# Mutating a nanobody against bacterial ribosomal protein bL21

The target is bL21, a protein of the bacterial large ribosomal subunit: MYAVIKTGGKQYRVRQGQTLRIESLNLNEGDNVEFDQVLMVGEGESVTLGTPVVEGAKVAATVLGNGRGKKVTIIKFRRRKNKSRSKQGHRQNYTEVEITGISA

The starting binder is a nanobody (VHH): DVQLVESGGGLVQPGGSLRLSCAASGFTISTFDVGWFRQAPGKEREFIGAISERLGIRFYAVSEKGRFTISRDNSKNTLYLQMNSLRPEDTAVYYCAAAGYDFYRGEDGEYWGQGTLVTVSS

Folding the sequences together gives this model.
Amino acid sequence: MYAVIKTGGKQYRVRQGQTLRIESLNLNEGDNVEFDQVLMVGEGESVTLGTPVVEGAKVAATVLGNGRGKKVTIIKFRRRKNKSRSKQGHRQNYTEVEITGISA
Amino acid sequence: DVQLVESGGGLVQPGGSLRLSCAASGFTISTFDVGWFRQAPGKEREFIGAISERLGIRFYAVSEKGRFTISRDNSKNTLYLQMNSLRPEDTAVYYCAAAGYDFYRGEDGEYWGQGTLVTVSS
């Protein structure tokens, strides 16, 4: 079973277990994502086309992490018992997810 | 004039369910990232989950998986939070927020509601 989803102005053909890079959302590893703009679902020779989306279809994913973009400097204080300050030079350019399921 | 108004809070027993609403005015919720946060007394504000129509996604903090569902009704310009299997530790003021960019994961939203109190107690 596969689906075509639209996110961030782009279309992706996806299957369960596939990884995908999407527009950065500054999400944590393990966070859950549901794509609700499913343009089609295919299984074998059967194809369900949306008008424009397949009603009730969802594609579920789990965040694997964020990828690099331009570094930015931020000042971050550790909250626990440590008083050290750290500067983080990160800008996430993309969020990588793993497709965990397709339901229609 | 942008406004977000939460409603639906109240007292509920452990194990119960509650549906919160966030009515937006002065902007269209589908053009913003919109989501829910909560703050228990003496605690930092905590991200629950959000919807981005622009990206066609819905996402939830890992800690809330399976108990809370975010939805919206664009014809009513309203965001919802369905909370199930409520526990005393879910007691907090619940806020809806909207941002045009990257407000997830503790980033401040551009617009915030006043909050609605949810108390989970016997």
């Amino acid at each position: 079973m596969y689906a075509v989803i639209k996110t961030g102005g782009k279309q992706y053909r996806v299957r369960q277990g596939q990884t995908l890079r999407i527009e950065s959302l500054n999400l944590n590893e393990g966070d859950n994502v549901e794509f609700d703009q499913v343009l089609m679902v295919g299984e074998g020779e059967s194809v369900t086309l949306g008008t424009p989306v397949v009603e009730g279809a969802k594609v579920a994913a789990t965040v694997l992490g964020n990828g690099r973009g331009k570094k930015v400097t931020i000042i971050k204080f550790r909250r626990r018992k440590n008083k050290s300050r750290s500067k983080q030079g990160h800008r996430q350019n993309y969020t990588e997810v793993e497709i965990t399921g397709i339901s229609a | 004039d942008v406004q977000l108004v939460e409603s639906g809070g109240g007292l509920v027993q452990p194990g119960g369910s509650l549906r919160l609403s966030c009515a937006a005015s002065g902007f269209t919720i589908s053009t913003f990232d919109v989501g829910w946060f909560r703050q228990a007394p003496g605690k930092e504000r905590e991200f629950i989950g959000a919807i981005s129509e622009r990206l066609g996604i819905r996402f939830y903090a890992v800690s809330e998986k399976g108990r809370f569902t975010i939805s919206r009704d664009n014809s009513k310009n309203t965001l919802y939070l369905q909370m199930n299997s409520l526990r005393p530790e879910d007691t907090a003021v619940y806020y809806c927020a909207a941002a045009g960019y990257d407000f997830y994961r503790g980033e401040d939203g551009e617009y915030w509601g006043q909050g609605t109190l949810v108390t989970v107690s016997s």

Residues are numbered sequentially along each chain, not by an antibody scheme. All structures and outcomes here come from computation, and none has been measured.

The site centres on the target strand from Gly30 to Phe35 and its neighbouring loops. Binder Gly56 and Arg58 in CDR2, with framework Tyr60, form backbone hydrogen bonds to target Asp36, Glu34 and Asn32, respectively. Between them, binder Ile57 and Phe59 cover a hydrophobic patch of target Leu25, Leu27, Val33 and Phe35. Around it, target Glu23, Asp36 and Asp31 form salt bridges with binder Arg54, Arg58 and Arg105.

Each trial mutates the best design so far, called the reference, and is compared with it.

## Trial 1: R58H and Y101F

R58H with Y101F comes out about level in the prediction, so the reference stays. Binder His58 keeps the backbone bond to target Glu34 and replaces the salt bridge to Asp36 with a hydrogen bond, which suggests that the salt bridge is not essential. Binder position 101, in CDR3, has no stable target contact either way.

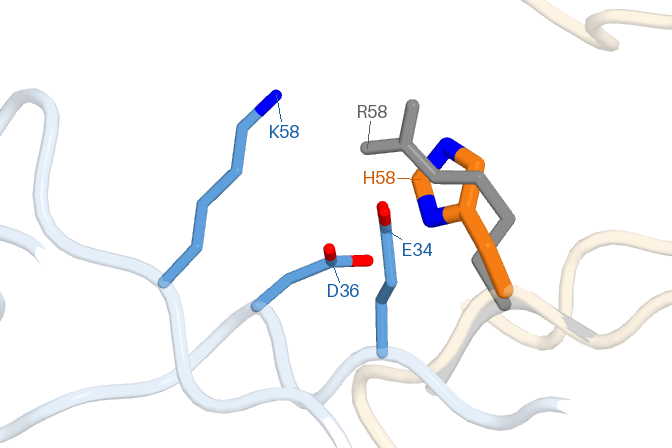
R58H beside target Glu34, Asp36 and Lys58, with the old side chain gray, the new one orange and target residues blue. Here and below, any dashes link polar atoms that lie close in one sampled model; the discussion ignores those that don't recur across predictions.

## Trial 2: L55N and R58P

Combining L55N and R58P puts the design behind in the prediction. In the reference, binder Leu55 in CDR2 makes a backbone hydrogen bond to target Thr7 and rests against Glu23 and Leu25. The variant cannot be placed reliably. Proline lacks the amide hydrogen used in strand pairing, a plausible problem opposite target Glu34, though L55N may also contribute.

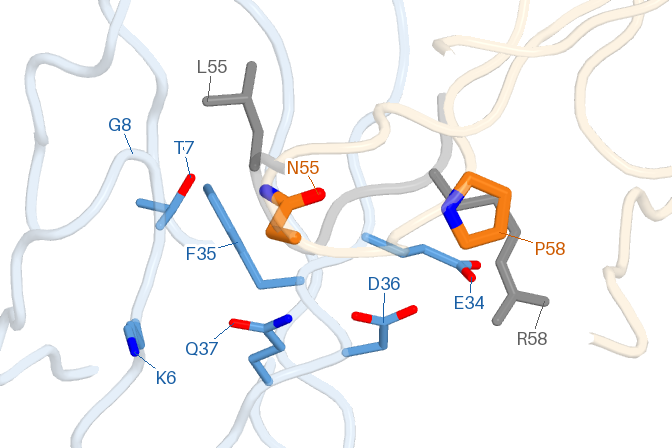
L55N and R58P laid onto the reference pose, with target Lys6 to Gly8 and Glu34 to Gln37.

## Trial 3: R54I and A99E

With R54I and A99E, the variant comes out behind in the prediction, and its position on the target is uncertain. Isoleucine cannot reproduce the salt bridge from binder Arg54, in CDR2, to target Glu23. Binder Ala99, in CDR3, has no lasting contact, so any effect of glutamate there may come through loop shape or overall charge.

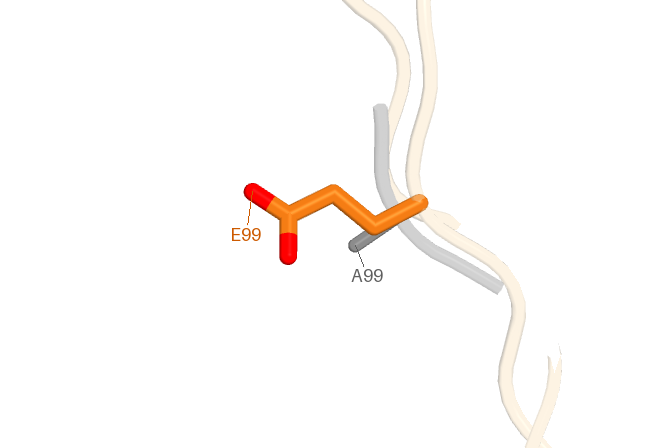
A99E laid onto the reference pose, with no target residue near enough to draw.

## Trial 4: F103L and Y104R

The CDR3 pair F103L and Y104R comes out ahead in the prediction and becomes the reference. Binder position 103 makes no stable contact before or after. Binder Tyr104 lies against target Leu25, whereas Arg104 only grazes Leu25 and Asn26. Extra positive charge may suit this acidic site, but these contacts do not explain the gain.

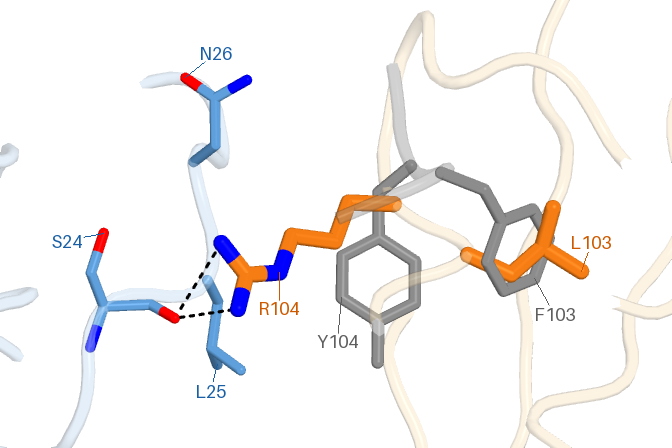
Y104R and F103L near target Ser24, Leu25 and Asn26.

## Trial 5: L55N and R58K

L55N with R58K lands far behind in the prediction, without a dependable binding mode. In this reference, binder Leu55 touches target Leu25, and binder Arg58 forms salt bridges with target Glu34 and Asp36. Lysine keeps the charge but offers a different hydrogen-bonding geometry, while asparagine gives up hydrophobic surface. Either could matter.

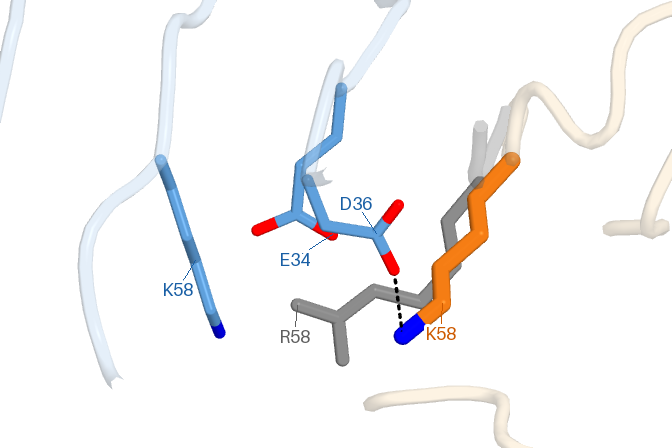
R58K with target Glu34, Asp36 and Lys58.

## Trial 6: R54Y and R58I

Introducing R54Y and R58I leaves the design far behind in the prediction. The two binder arginines pair with target Glu23, Glu34 and Asp36, and neither replacement is charged. Losing both is a likely cause, although the modelled complex is too uncertain to show new contacts.

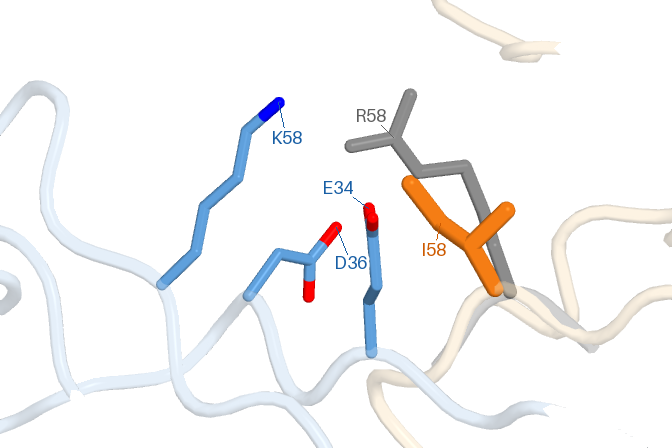
R58I with target Glu34, Asp36 and Lys58.

## Trial 7: F59M and D108N

F59M and D108N together move ahead in the prediction, and both are carried forward. Binder Phe59 contacts target Leu27 and Val33, while Met59 keeps only Leu27. Flexible methionine may fit the patch more easily. Alternatively, D108N may help by removing negative charge from CDR3, though neither residue there steadily touches the target. In this new reference, binder Arg104 lies against target Leu27 and forms a salt bridge with Asp31.

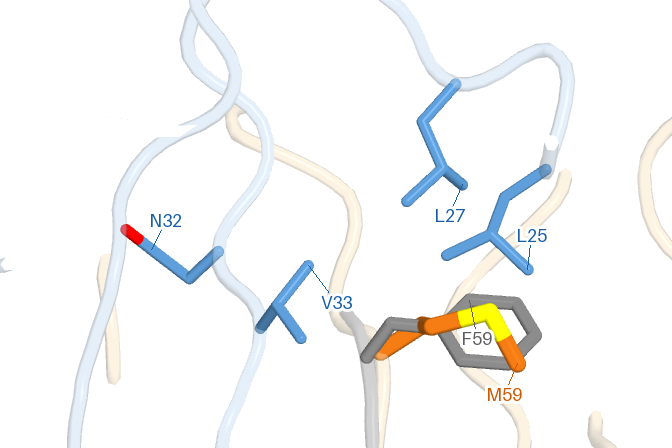
F59M among target Leu25, Leu27, Asn32 and Val33.

## Trial 8: R54A and R104Y

For R54A plus R104Y, the prediction puts the variant behind. Binder Ala54 loses the link to target Glu23, and binder Tyr104 returns to target Leu25, giving up Leu27 and Asp31. Each mutation removes a salt bridge, so the cost cannot be assigned to just one.

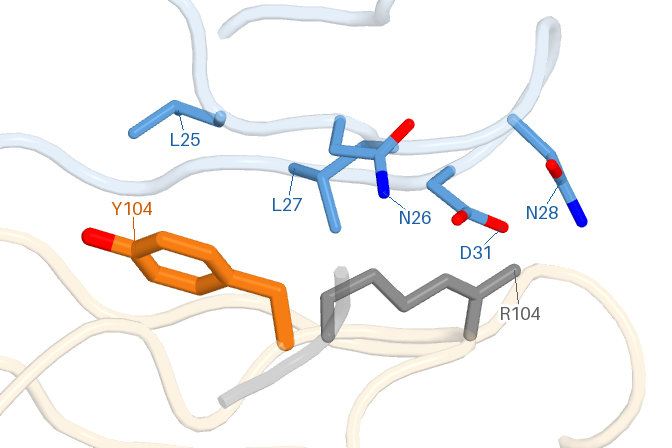
R104Y with target Leu25 to Asn28 and Asp31.

## Trial 9: I57A and R105T

The variant carrying I57A and R105T falls behind in the prediction. Binder Ile57 spans target Leu25, Val33 and Phe35, but alanine reaches only Phe35. In CDR3, Thr105 just brushes target Asn26, which Arg105 contacts more fully. Binder Leu55 and Met59 pick up target Leu25 and Val33, respectively, apparently without making up for the losses.

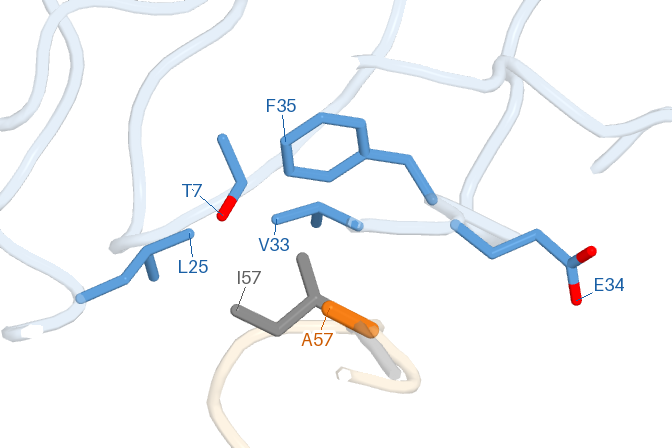
I57A with target Thr7, Leu25, Val33, Glu34 and Phe35.

## Trial 10: L55Y and I57W

L55Y and I57W come out far behind in the prediction, with no trustworthy placement. In the reference, binder Leu55 bonds through its backbone to target Thr7, and binder Ile57 already occupies the hydrophobic patch. Large aromatics may crowd this space and push the paired backbones apart.

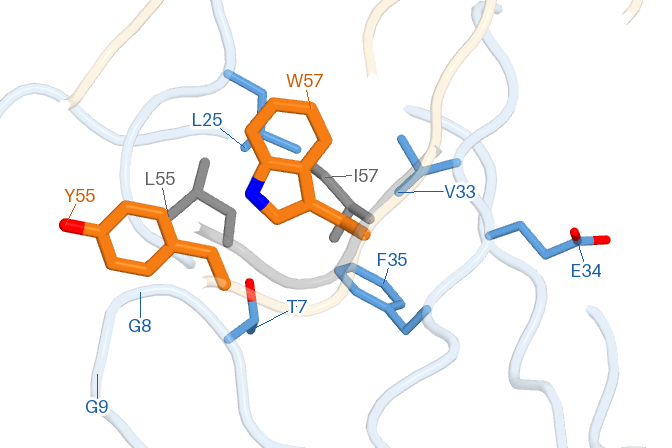
I57W and L55Y with target Thr7 to Gly9, Leu25 and Val33 to Phe35.

## Trial 11: G56E and R58Y

Pairing G56E with R58Y drops the design far behind in the prediction, and the binder shifts on the target. Its Glu56 touches target Gln37 but loses glycine's backbone bond to Asp36. Its Tyr58 keeps the backbone bond to target Glu34 and leans on Asp36 without a salt bridge. Adding an acid while removing a base probably suits this acidic stretch poorly.

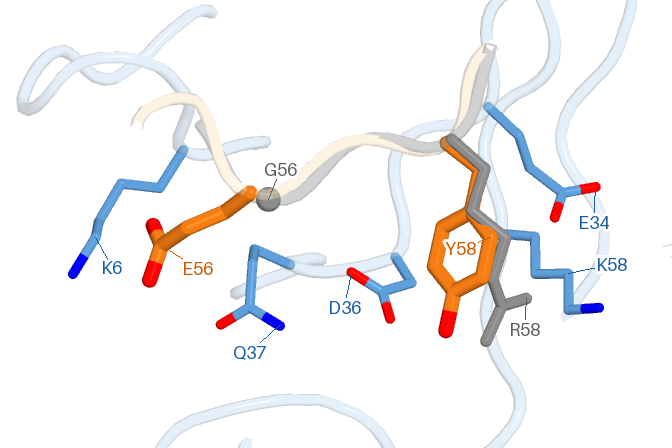
R58Y and G56E with target Lys6, Glu34, Asp36, Gln37 and Lys58.

## Trial 12: G56Y and R104S

G56Y with R104S finishes roughly even in the prediction and is not kept. Binder Tyr56 preserves the backbone bond to target Asp36 and adds contact with Gln37, so there seems to be room for a side chain. Binder Ser104 trades target Leu27 and Asp31 for a hydrogen bond to Asn26, while binder Phe47 and Arg105 move onto target Leu27. Gains and losses may cancel.

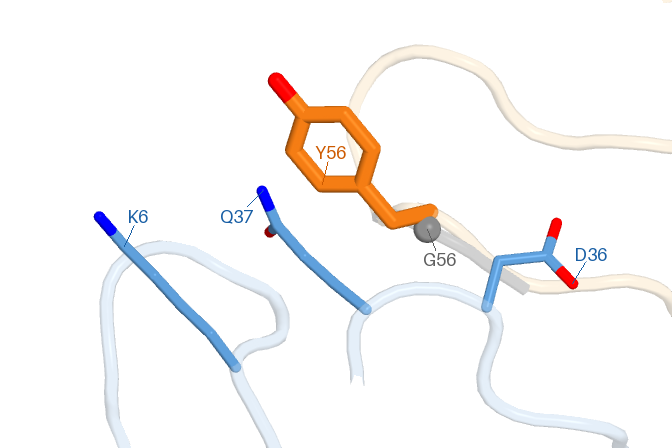
G56Y with target Lys6, Asp36 and Gln37.

## Trial 13: I57R and R104D

With I57R and R104D, the design trails far behind in the prediction and finds no reliable docking position. Arginine at binder position 57 would put a charge against target Leu25, Val33 and Phe35. Aspartate at binder position 104 would turn attraction to target Asp31 into repulsion. Both are plausible penalties.

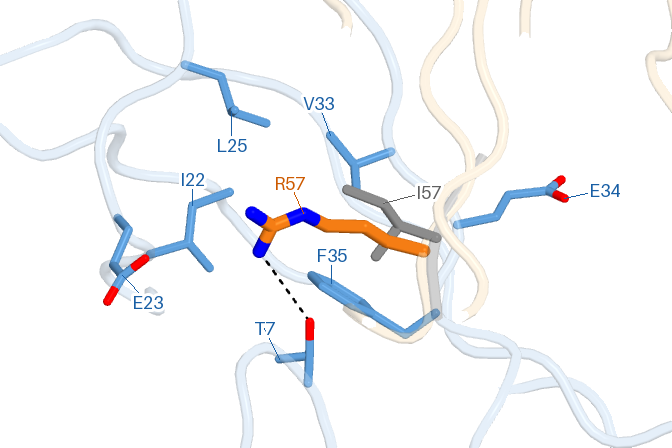
I57R with target Thr7, Ile22, Glu23, Leu25 and Val33 to Phe35.

## Trial 14: M59F and R104Y

M59F and R104Y restore two starting residues and come out far behind in the prediction. Binder Phe59 touches target Leu25 and Val33 as well as Leu27, so wider contact does not guarantee a better result. Binder Tyr104 again exchanges target Leu27 and Asp31 for Leu25. This suggests that Met59, Arg104 or both contribute to the earlier gains.

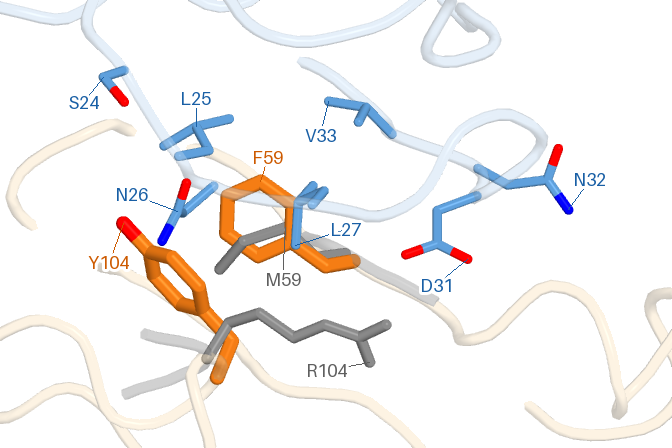
R104Y and M59F with target Ser24 to Leu27 and Asp31 to Val33.

## Trial 15: L55P and R58P

The two prolines of L55P and R58P put the variant far behind in the prediction, with its placement unresolved. Binder Leu55 and Arg58 use their backbones to bond to target Thr7 and Glu34. Proline restricts backbone shape and removes a hydrogen-bond donor, so it probably disrupts this arrangement.

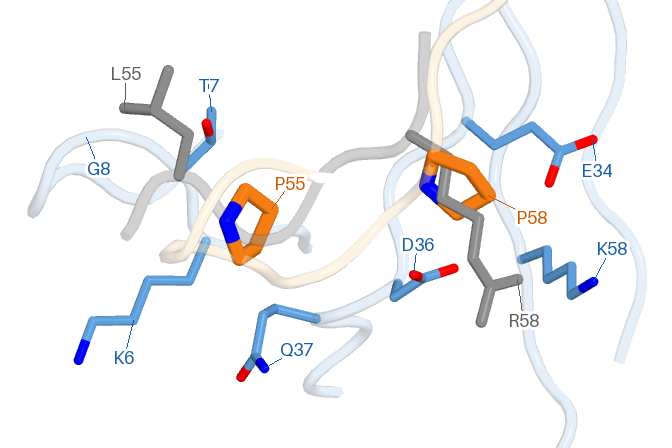
R58P and L55P laid onto the reference pose, with target Lys6 to Gly8, Glu34, Asp36, Gln37 and Lys58.

## Trial 16: D102G and G109A

D102G and G109A, both in CDR3, come out ahead in the prediction and are kept. Binder Asp102 skims target Ser24, Leu25 and Asn26, whereas Gly102 has no stable contact, and neither does either residue at binder position 109. Binder Arg104 gains contact with target Asn28. The benefit may be indirect, through reduced negative charge or altered loop shape.

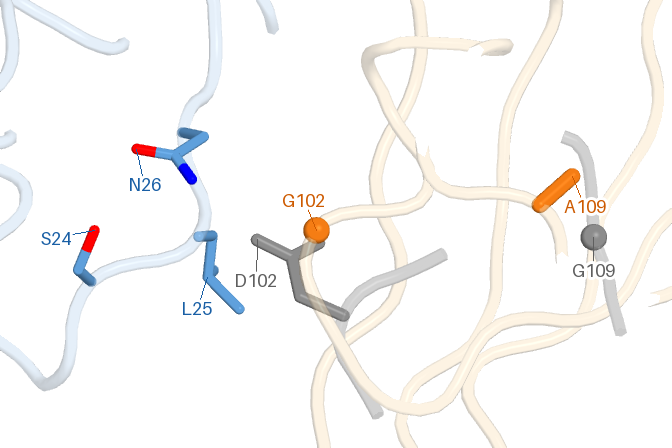
D102G and G109A with target Ser24, Leu25 and Asn26.

## What this target wants from a binder

The best design carries F59M, D102G, F103L, Y104R, D108N and G109A: DVQLVESGGGLVQPGGSLRLSCAASGFTISTFDVGWFRQAPGKEREFIGAISERLGIRMYAVSEKGRFTISRDNSKNTLYLQMNSLRPEDTAVYYCAAAGYGLRRGENAEYWGQGTLVTVSS

It comes out far ahead of the start in the prediction, and its modelled interface is moderately confident.

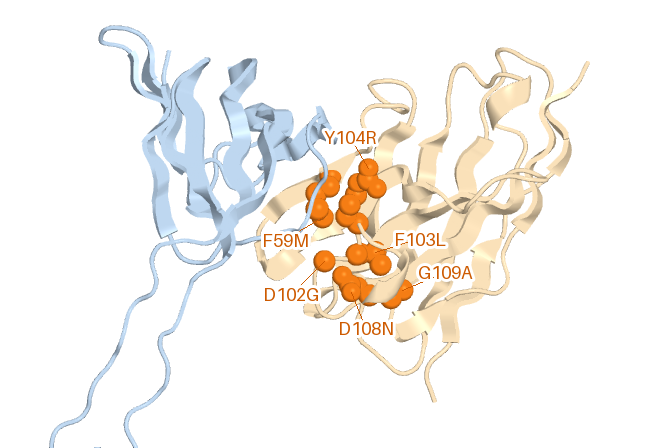
The final complex, with the target pale blue, the binder pale orange and side chains that differ from the start as orange spheres.

The predictions favor a binder that pairs its backbone with the target through positions 56, 58 and 60, with Leu55 bonding to target Thr7 and framework Val62 resting on target Gly30. Over the hydrophobic patch, they favor medium-sized nonpolar side chains, here binder Ile57 and Met59.

Around that patch, they favor binder arginines at 54, 58 and 104, facing target Glu23, Asp36 and Asp31, and a CDR3 with fewer acids. There is some latitude, since variants with His58, or with Tyr56 and Ser104, hold level.

They disfavor variants with proline in the paired segment, with a tiny, bulky or charged residue at binder position 57, with asparagine at 55, without Arg54, or with added acids. Because every mutation is tested alongside another, these preferences for single positions remain inferences.